The target was ribonuclease P protein subunit p14 from Epinephelini: MSCVEGKNEPAVYQRVVSKNASPYHYMKVCLVLEDESARLSAVELKQFIITGLNSLYGEVGAALNFDLLKYDEDTLTALLRVYSKGLVKLWSSLTLLGSYQNQACAFRVLQVSPYLLALTGNSRELQLD

The starting design was an 81-residue minibinder: GPPISEDFLYLPVGPAEELGDGLVAQWVFPVPKGTSLDEAFEIYKRENRLDLSEEDDEFLRERFKEEIPLINENIYALLNQ

In silico complex, binder last:
């Protein structure tokens, strides 16, 4: 009988529903290219995304501000930040991009969240570099 | 579930679920309110089983310090409903 094991158990998790006031949304995306050896620099990736915004929403939509927070050129995996008001525009533009420099491509949207911390609940999915 | 208290700092575990109309569901666990954000980050990493490179640790630590206060402000707002 060992009543002297005084280590606390890990905290009991509880589910909370609250109004999200975050001004941003975060998207983890991967660009899949027909040529699996092809690569884009961060500048090229950002410009490619801007062309999608311009194609779908014109010059006004192409002015949508988004940030490329992390990018792994070897896996073409990126972490994007956008004001929440612009999420639908950015997501729609990514979904409709299907060709890069005359080769087939697709963006794969892996996760979307108003909090960056919610994207890191699976450690393997944070490994962008 | 247990009542929310301002005596605790709440840390997320796992992904968040958007429910619409700006509502977010999260699983959270408490630490004492006086826990420093650096110590809270170490606890957060342990509970979420994160194995981070030095570069990712630095990146995430800075984002953690920005987001935890915002998340908790949203949670504490439930006490004023």
């Amino acid at each position: 009988m060992s009543c002297v094991e005084g280590k606390n158990e890990p905290a009991v998790y509880q589910r909370v529903v609250s109004k999200n006031a975050s001004p941003y949304h975060y998207m983890k995306v991967c660009l899949v290219l027909e040529d699996e050896s092809a690569r884009l620099s961060a500048v090229e990736l950002k410009q490619f995304i801007i062309t999608g915004l311009n194609s779908l929403y014109g010059e006004v939509g192409a002015a949508l501000n988004f940030d490329l927070l992390k990018y792994d050129e070897d896996t073409l995996t990126a972490l994007l930040r956008v004001y929440s008001k612009g999420l639908v525009k950015l997501w729609s533009s990514l979904t409709l991009l299907g060709s890069y420099q005359n080769q087939a491509c697709a963006f794969r949207v892996l996760q979307v969240s108003p909090y960056l911390l919610a994207l890191t609940g699976n450690s393997r999915e944070l490994q962008l570099d | 579930g247990p009542p929310i208290s301002e005596d605790f700092l709440y840390l997320p575990v796992g992904p968040a679920e958007e429910l619409g109309d700006g509502l977010v569901a999260q699983w959270v666990f408490p630490v004492p309110k006086g826990t420093s954000l650096d110590e809270a980050f170490e606890i957060y990493k342990r509970e979420n089983r994160l194995d981070l490179s030095e570069e990712d640790d630095e990146f995430l630590r800075e984002r953690f310090k920005e987001e935890i206060p915002l998340i908790n402000e949203n949670i504490y707002a439930l006490l004023n409903q």

The site had two main parts. The binder's third strand paired, backbone to backbone, with target Q14 to N20, while its helices gathered around a hydrophobic target loop, P114 to L117. Below, residues belong to the binder unless assigned to the target. None of these binders was made or tested; all structures and effects on binding are predictions.

## Step 1: F29K/E55R

F29, in the third strand, rested against target Y13, and E55, in the second helix, had no lasting contact. The calculation favored the pair, and both edits were kept. K29 still lay against target Y13, probably using its hydrocarbon stem, while R55 sat near the like-charged target K70. These contacts did not explain the gain.

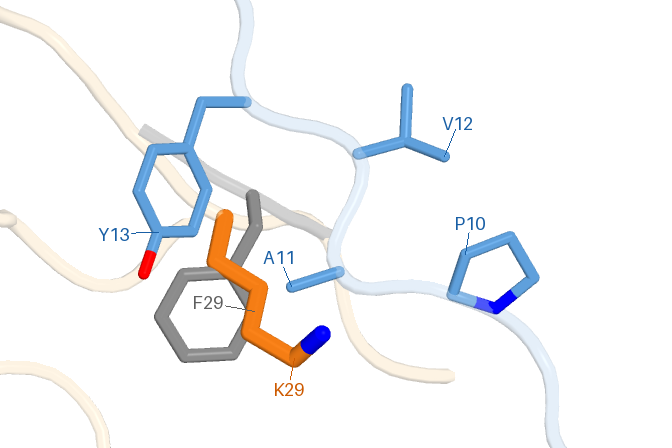
F29K beside target P10 to Y13, with the old side chain gray, the new one orange and target residues blue. Each close-up shows one of several predicted models, with close polar atoms joined by dashes; the description keeps to bonds found in a majority of the models.

## Step 2: E18L/L50K/S53G

E18, in the second strand, hydrogen-bonded to target H25 and touched target P114. In a loop, L50 grazed target G121 and S53 had no steady partner. This set was favored and became the best design so far. L18 packed against target V112 and P114, and K50 hydrogen-bonded to the backbone of target L119. Either might have helped, as might added flexibility at G53.

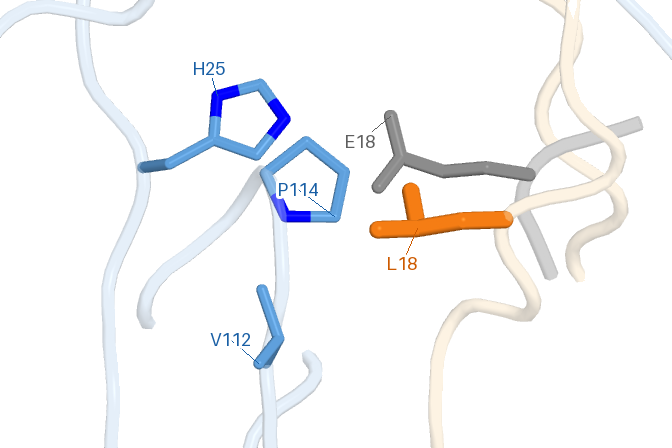
E18L with target H25, V112 and P114.

## Step 3: A25I/I68L

A25, in the pairing strand, lightly touched target R15 to V17, and I68, in the second helix, met target L117. The edits were disfavored. I25 pressed on target R15, whose salt bridge with E17 disappeared, and L68 only brushed target L117. The larger side chain at 25 may have displaced the arginine.

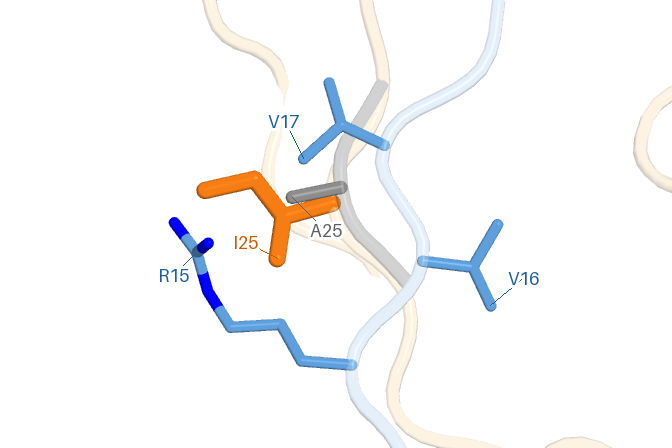
A25I with target R15, V16 and V17.

## Step 4: P15K/L18E/R55E

Loop residue P15 lay against target T120 and L18 against target V112 and P114, while R55 had no steady contact. The calculation was indifferent, so nothing was kept. E18 recovered its hydrogen bond to target H25, but K15 made only light contact and K50 lost its backbone bond. Gains and losses may have cancelled.

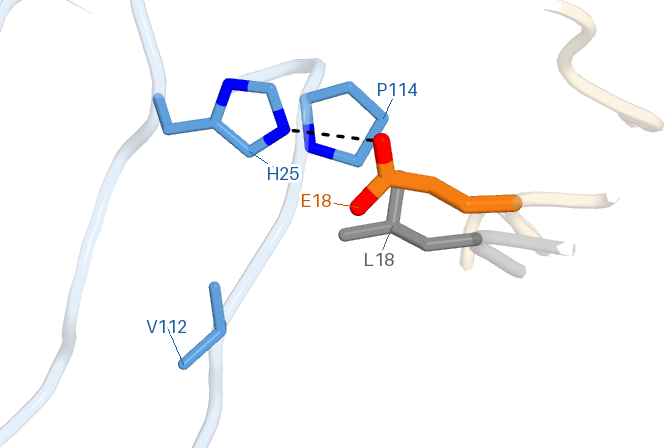
L18E with target H25, V112 and P114.

## Step 5: P15K/L18E

The same two edits replaced the residues lying on target T120, V112 and P114, this time with R55 retained. The result was strongly disfavored. Again E18 bonded to target H25, K15 sat loosely and K50 lost its bond. Only position 55 differed from step 4, so glutamate there was preferable in this setting, perhaps because it offset positive charge.

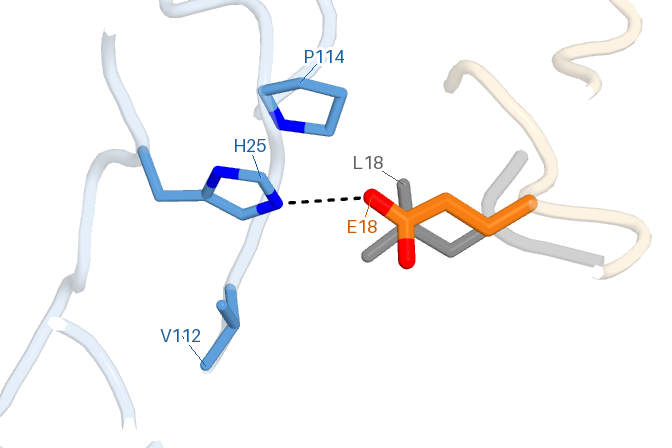
L18E beside target H25, V112 and P114.

## Step 6: P2T/G22L/E47D

Loop residues P2 and G22 made backbone hydrogen bonds to target Q14 and N20, respectively, and E47, in the first helix, bonded to target Y13. The calculation strongly disfavored the trio. Both backbone bonds survived, but T2 lost proline's packing and D47, probably too short, hardly reached the tyrosine. Leucine may also have strained a turn suited to glycine, since neighboring D21 released target K19.

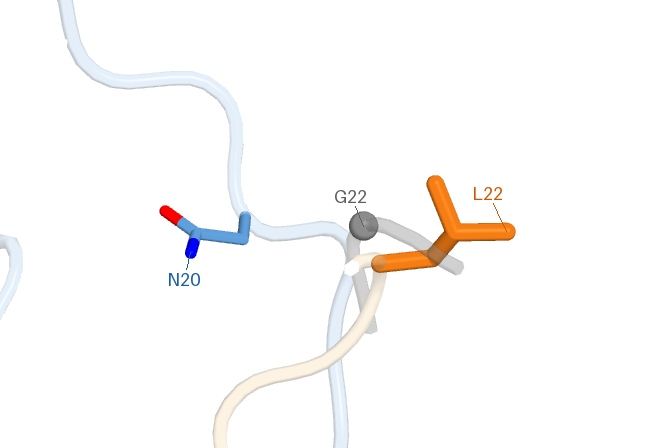
G22L with target N20.

## Step 7: L52D/I71L/L78S

Loop residue L52 skimmed target S123, while I71 and L78, in the second helix, packed against target Y115 and S18, respectively. These edits were disfavored. L71 kept its partner, but D52 had none and S78 made only slight contact. Exchanging two leucines for small polar residues probably cost packing.

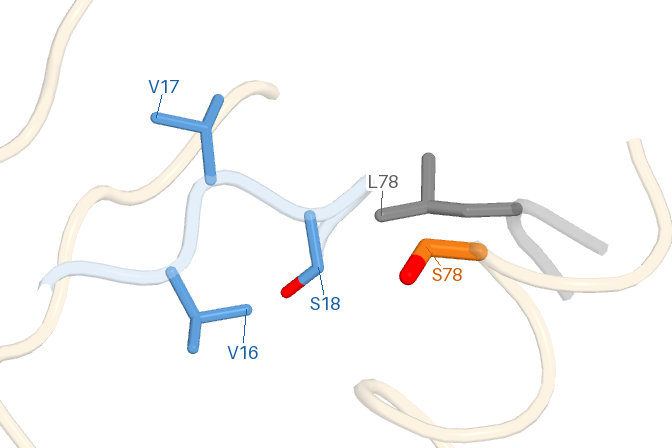
L78S with target V16, V17 and S18.

## Step 8: P15K/K50L

P15 rested on target T120, and K50 bonded to the backbone of target L119. The calculation disfavored this pair. Leucine's side chain could not donate that hydrogen bond, and K15 only grazed the target, suggesting a looser hold on this target loop.

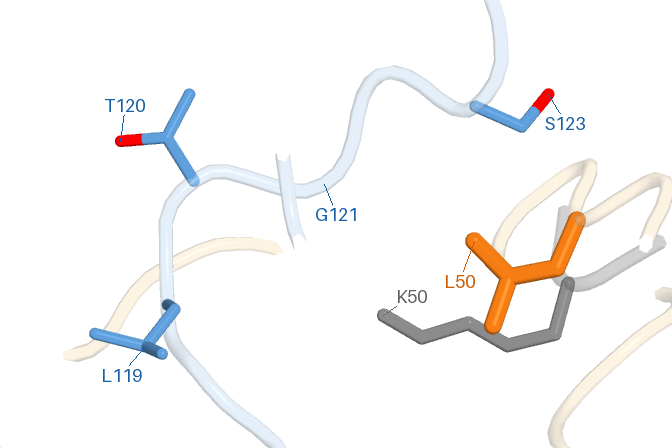
K50L with target L119, T120, G121 and S123.

## Step 9: V24F/R63G

V24 paired with target S18 and touched target N20 and P114; R63, in the second helix, lay on target L116. The change was neither favored nor disfavored and was not kept. F24 preserved the pairing and also reached target K19 and Y115, which may have compensated for the packing lost with glycine.

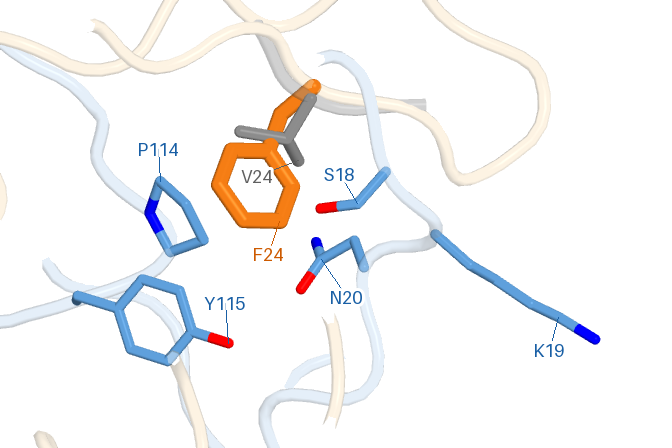
V24F with target S18 to N20, P114 and Y115.

## Step 10: A25Y/K50R/L70I

A25 brushed target R15 to V17, K50 bonded to target L119, and L70, in the second helix, just reached target P23. The combination was disfavored. Yet all three positions gained contacts: Y25 with target R15 and V17, R50 with the backbone of target L117 and G121, and I70 with target P23. As in step 3, enlarging residue 25 coincided with losing the E17 salt bridge, which may have outweighed them.

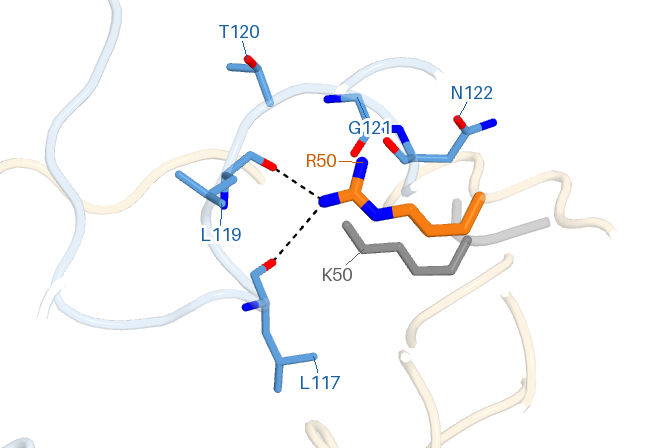
K50R with target L117 and L119 to N122.

## Step 11: P15K/L18E/K50L

P15 contacted target T120, L18 covered target V112 and P114, and K50 held the backbone of target L119. The calculation favored the three together, giving a new best design so far. K15 now packed against target T120, E18 bonded to target H25, and L50 lightly touched target G121 and N122.

Adding K50L had reversed the outcome of step 5, and adding L18E that of step 8. One possible reading is that K15 suited the binder only when the overall charge was not too positive, which also fits step 4.

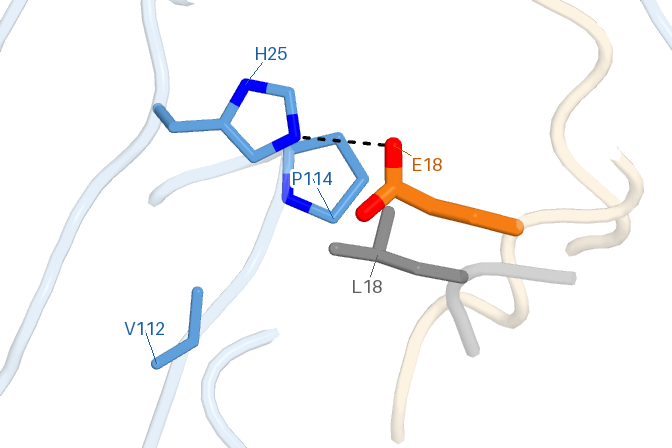
L18E near target H25, V112 and P114.

## Step 12: D21E/A25F/D56P

The backbone of loop residue D21 bonded to target K19, A25 skimmed the target strand, and D56, in the second helix, formed a salt bridge with target K70. This set was strongly disfavored. No reliable binding arrangement emerged, so contacts could not be read. Proline removed a charge and may have distorted the helix, while phenylalanine may have crowded the strand.

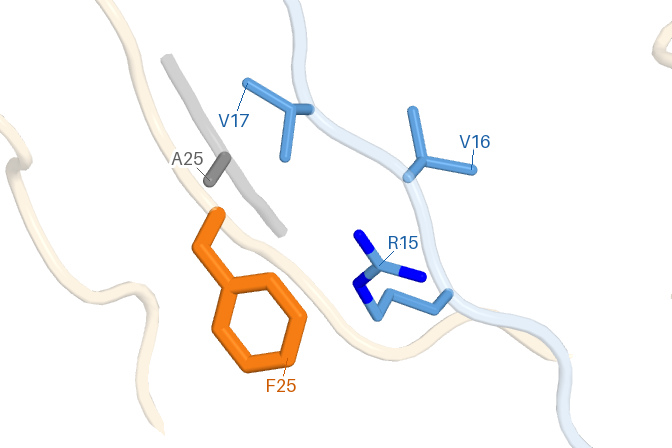
A25F with target R15, V16 and V17.

## Step 13: K15T/A25Y/Q26V

K15 lay on target T120, A25 lightly met target R15 to V17, and Q26 paired with target V16. The calculation disfavored the edits. V26 retained the backbone pairing, but T15 lost target T120. Y25 leaned on target R15 and V17, and the E17 salt bridge vanished again, pointing to crowding.

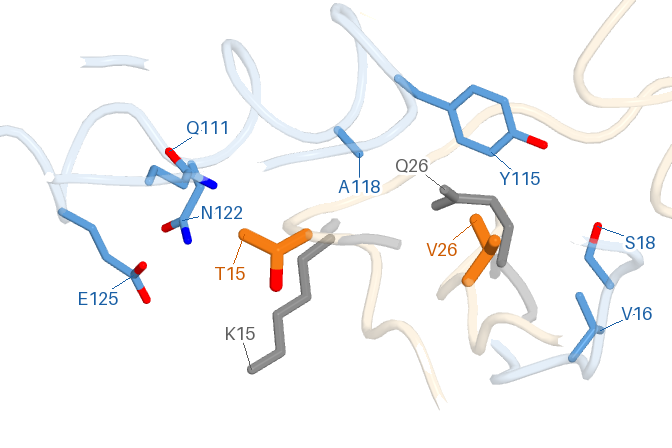
Q26V and K15T with target residues including V16, S18, Q111 and A118.

## Step 14: K29M/I75S

K29 touched target Y13, and I75, in the second helix, touched target V16. The pair was strongly disfavored. Both contacts persisted and M29 added target V12, although P2 let go of target Q14. The local contacts left the large drop unexplained; serine may have weakened the hydrophobic packing between helix and sheet.

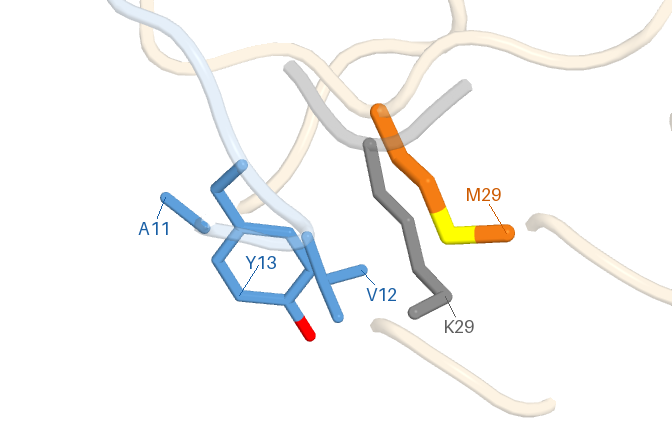
K29M with target A11, V12 and Y13.

## Step 15: L23F/Y44F/D56H

L23, in the pairing strand, lay against target V17 and K19. Y44, in the first helix, bonded to the backbone of target L117, and D56 bridged to target K70. The calculation strongly disfavored these replacements. F23 and F44 kept their packing, but F44 lacked the bonding hydroxyl, and H56 met target Q127 instead of the lysine. Losing two polar anchors was a plausible cause.

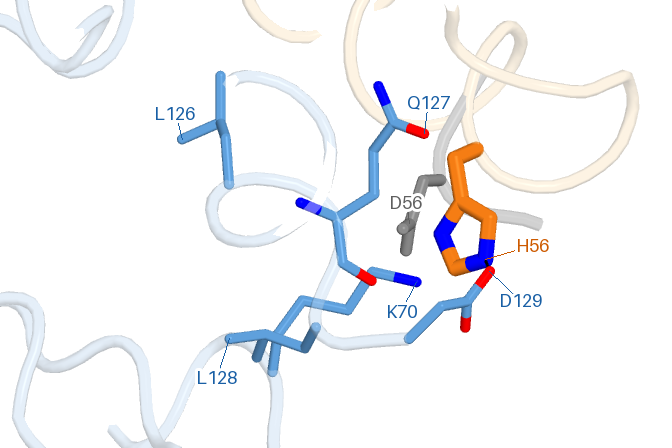
D56H with target K70 and L126 to D129.

## Step 16: D56E/E67K/L78V

Along the second helix, D56 paired with target K70, E67 hydrogen-bonded to the backbone of target L116 and L117, and L78 touched target S18. The edits were strongly disfavored, and the binder could not be placed with confidence. Lysine cannot accept hydrogen bonds from backbone amides as glutamate does, making E67K a likely but unproven culprit.

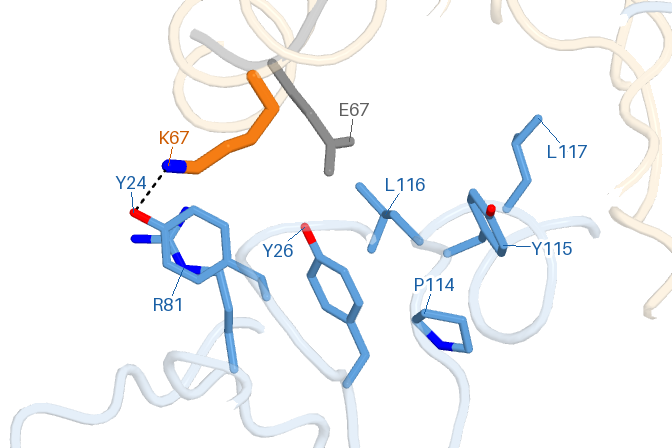
E67K with target Y24, Y26, R81 and P114 to L117.

## The final design

The best design overall came from step 11: GPPISEDFLYLPVGKAEELGDGLVAQWVKPVPKGTSLDEAFEIYKRENRLDLGERDDEFLRERFKEEIPLINENIYALLNQ

It was strongly favored over the start and had a confidently predicted interface. With positions 18 and 50 restored, its net edits were P15K/F29K/S53G/E55R.

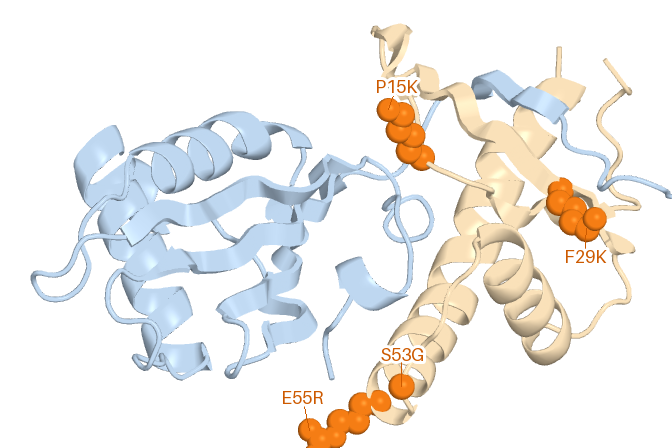
The final complex, with the target pale blue, the binder pale orange and side chains differing from the start as orange spheres.

## What this target wants

The predictions favored a binder strand pairing with target Q14 to N20 through positions 22, 24, 26 and 28, with L23 and W27 packed alongside. They also favored hydrophobic helix residues: F64, I68 and I71 around target L117, F59 on target L69 and L79, and I75 and L78 against the target strand.

The favored polar anchors were acidic side chains at 17 and 56 for target R15 and K70, glutamates at 18 and 47 for target H25 and Y13, and Y44 and E67 for the target loop's backbone. Lysine fitted at 29, and at 15 when accompanied by E18 and L50.

The predictions argued against enlarging A25, replacing G22 or D56, shortening E47, removing the Y44 hydroxyl, reversing the charge of E67, or putting serine at 75 or 78. Each of those edits came with others, so its individual cost remains an inference.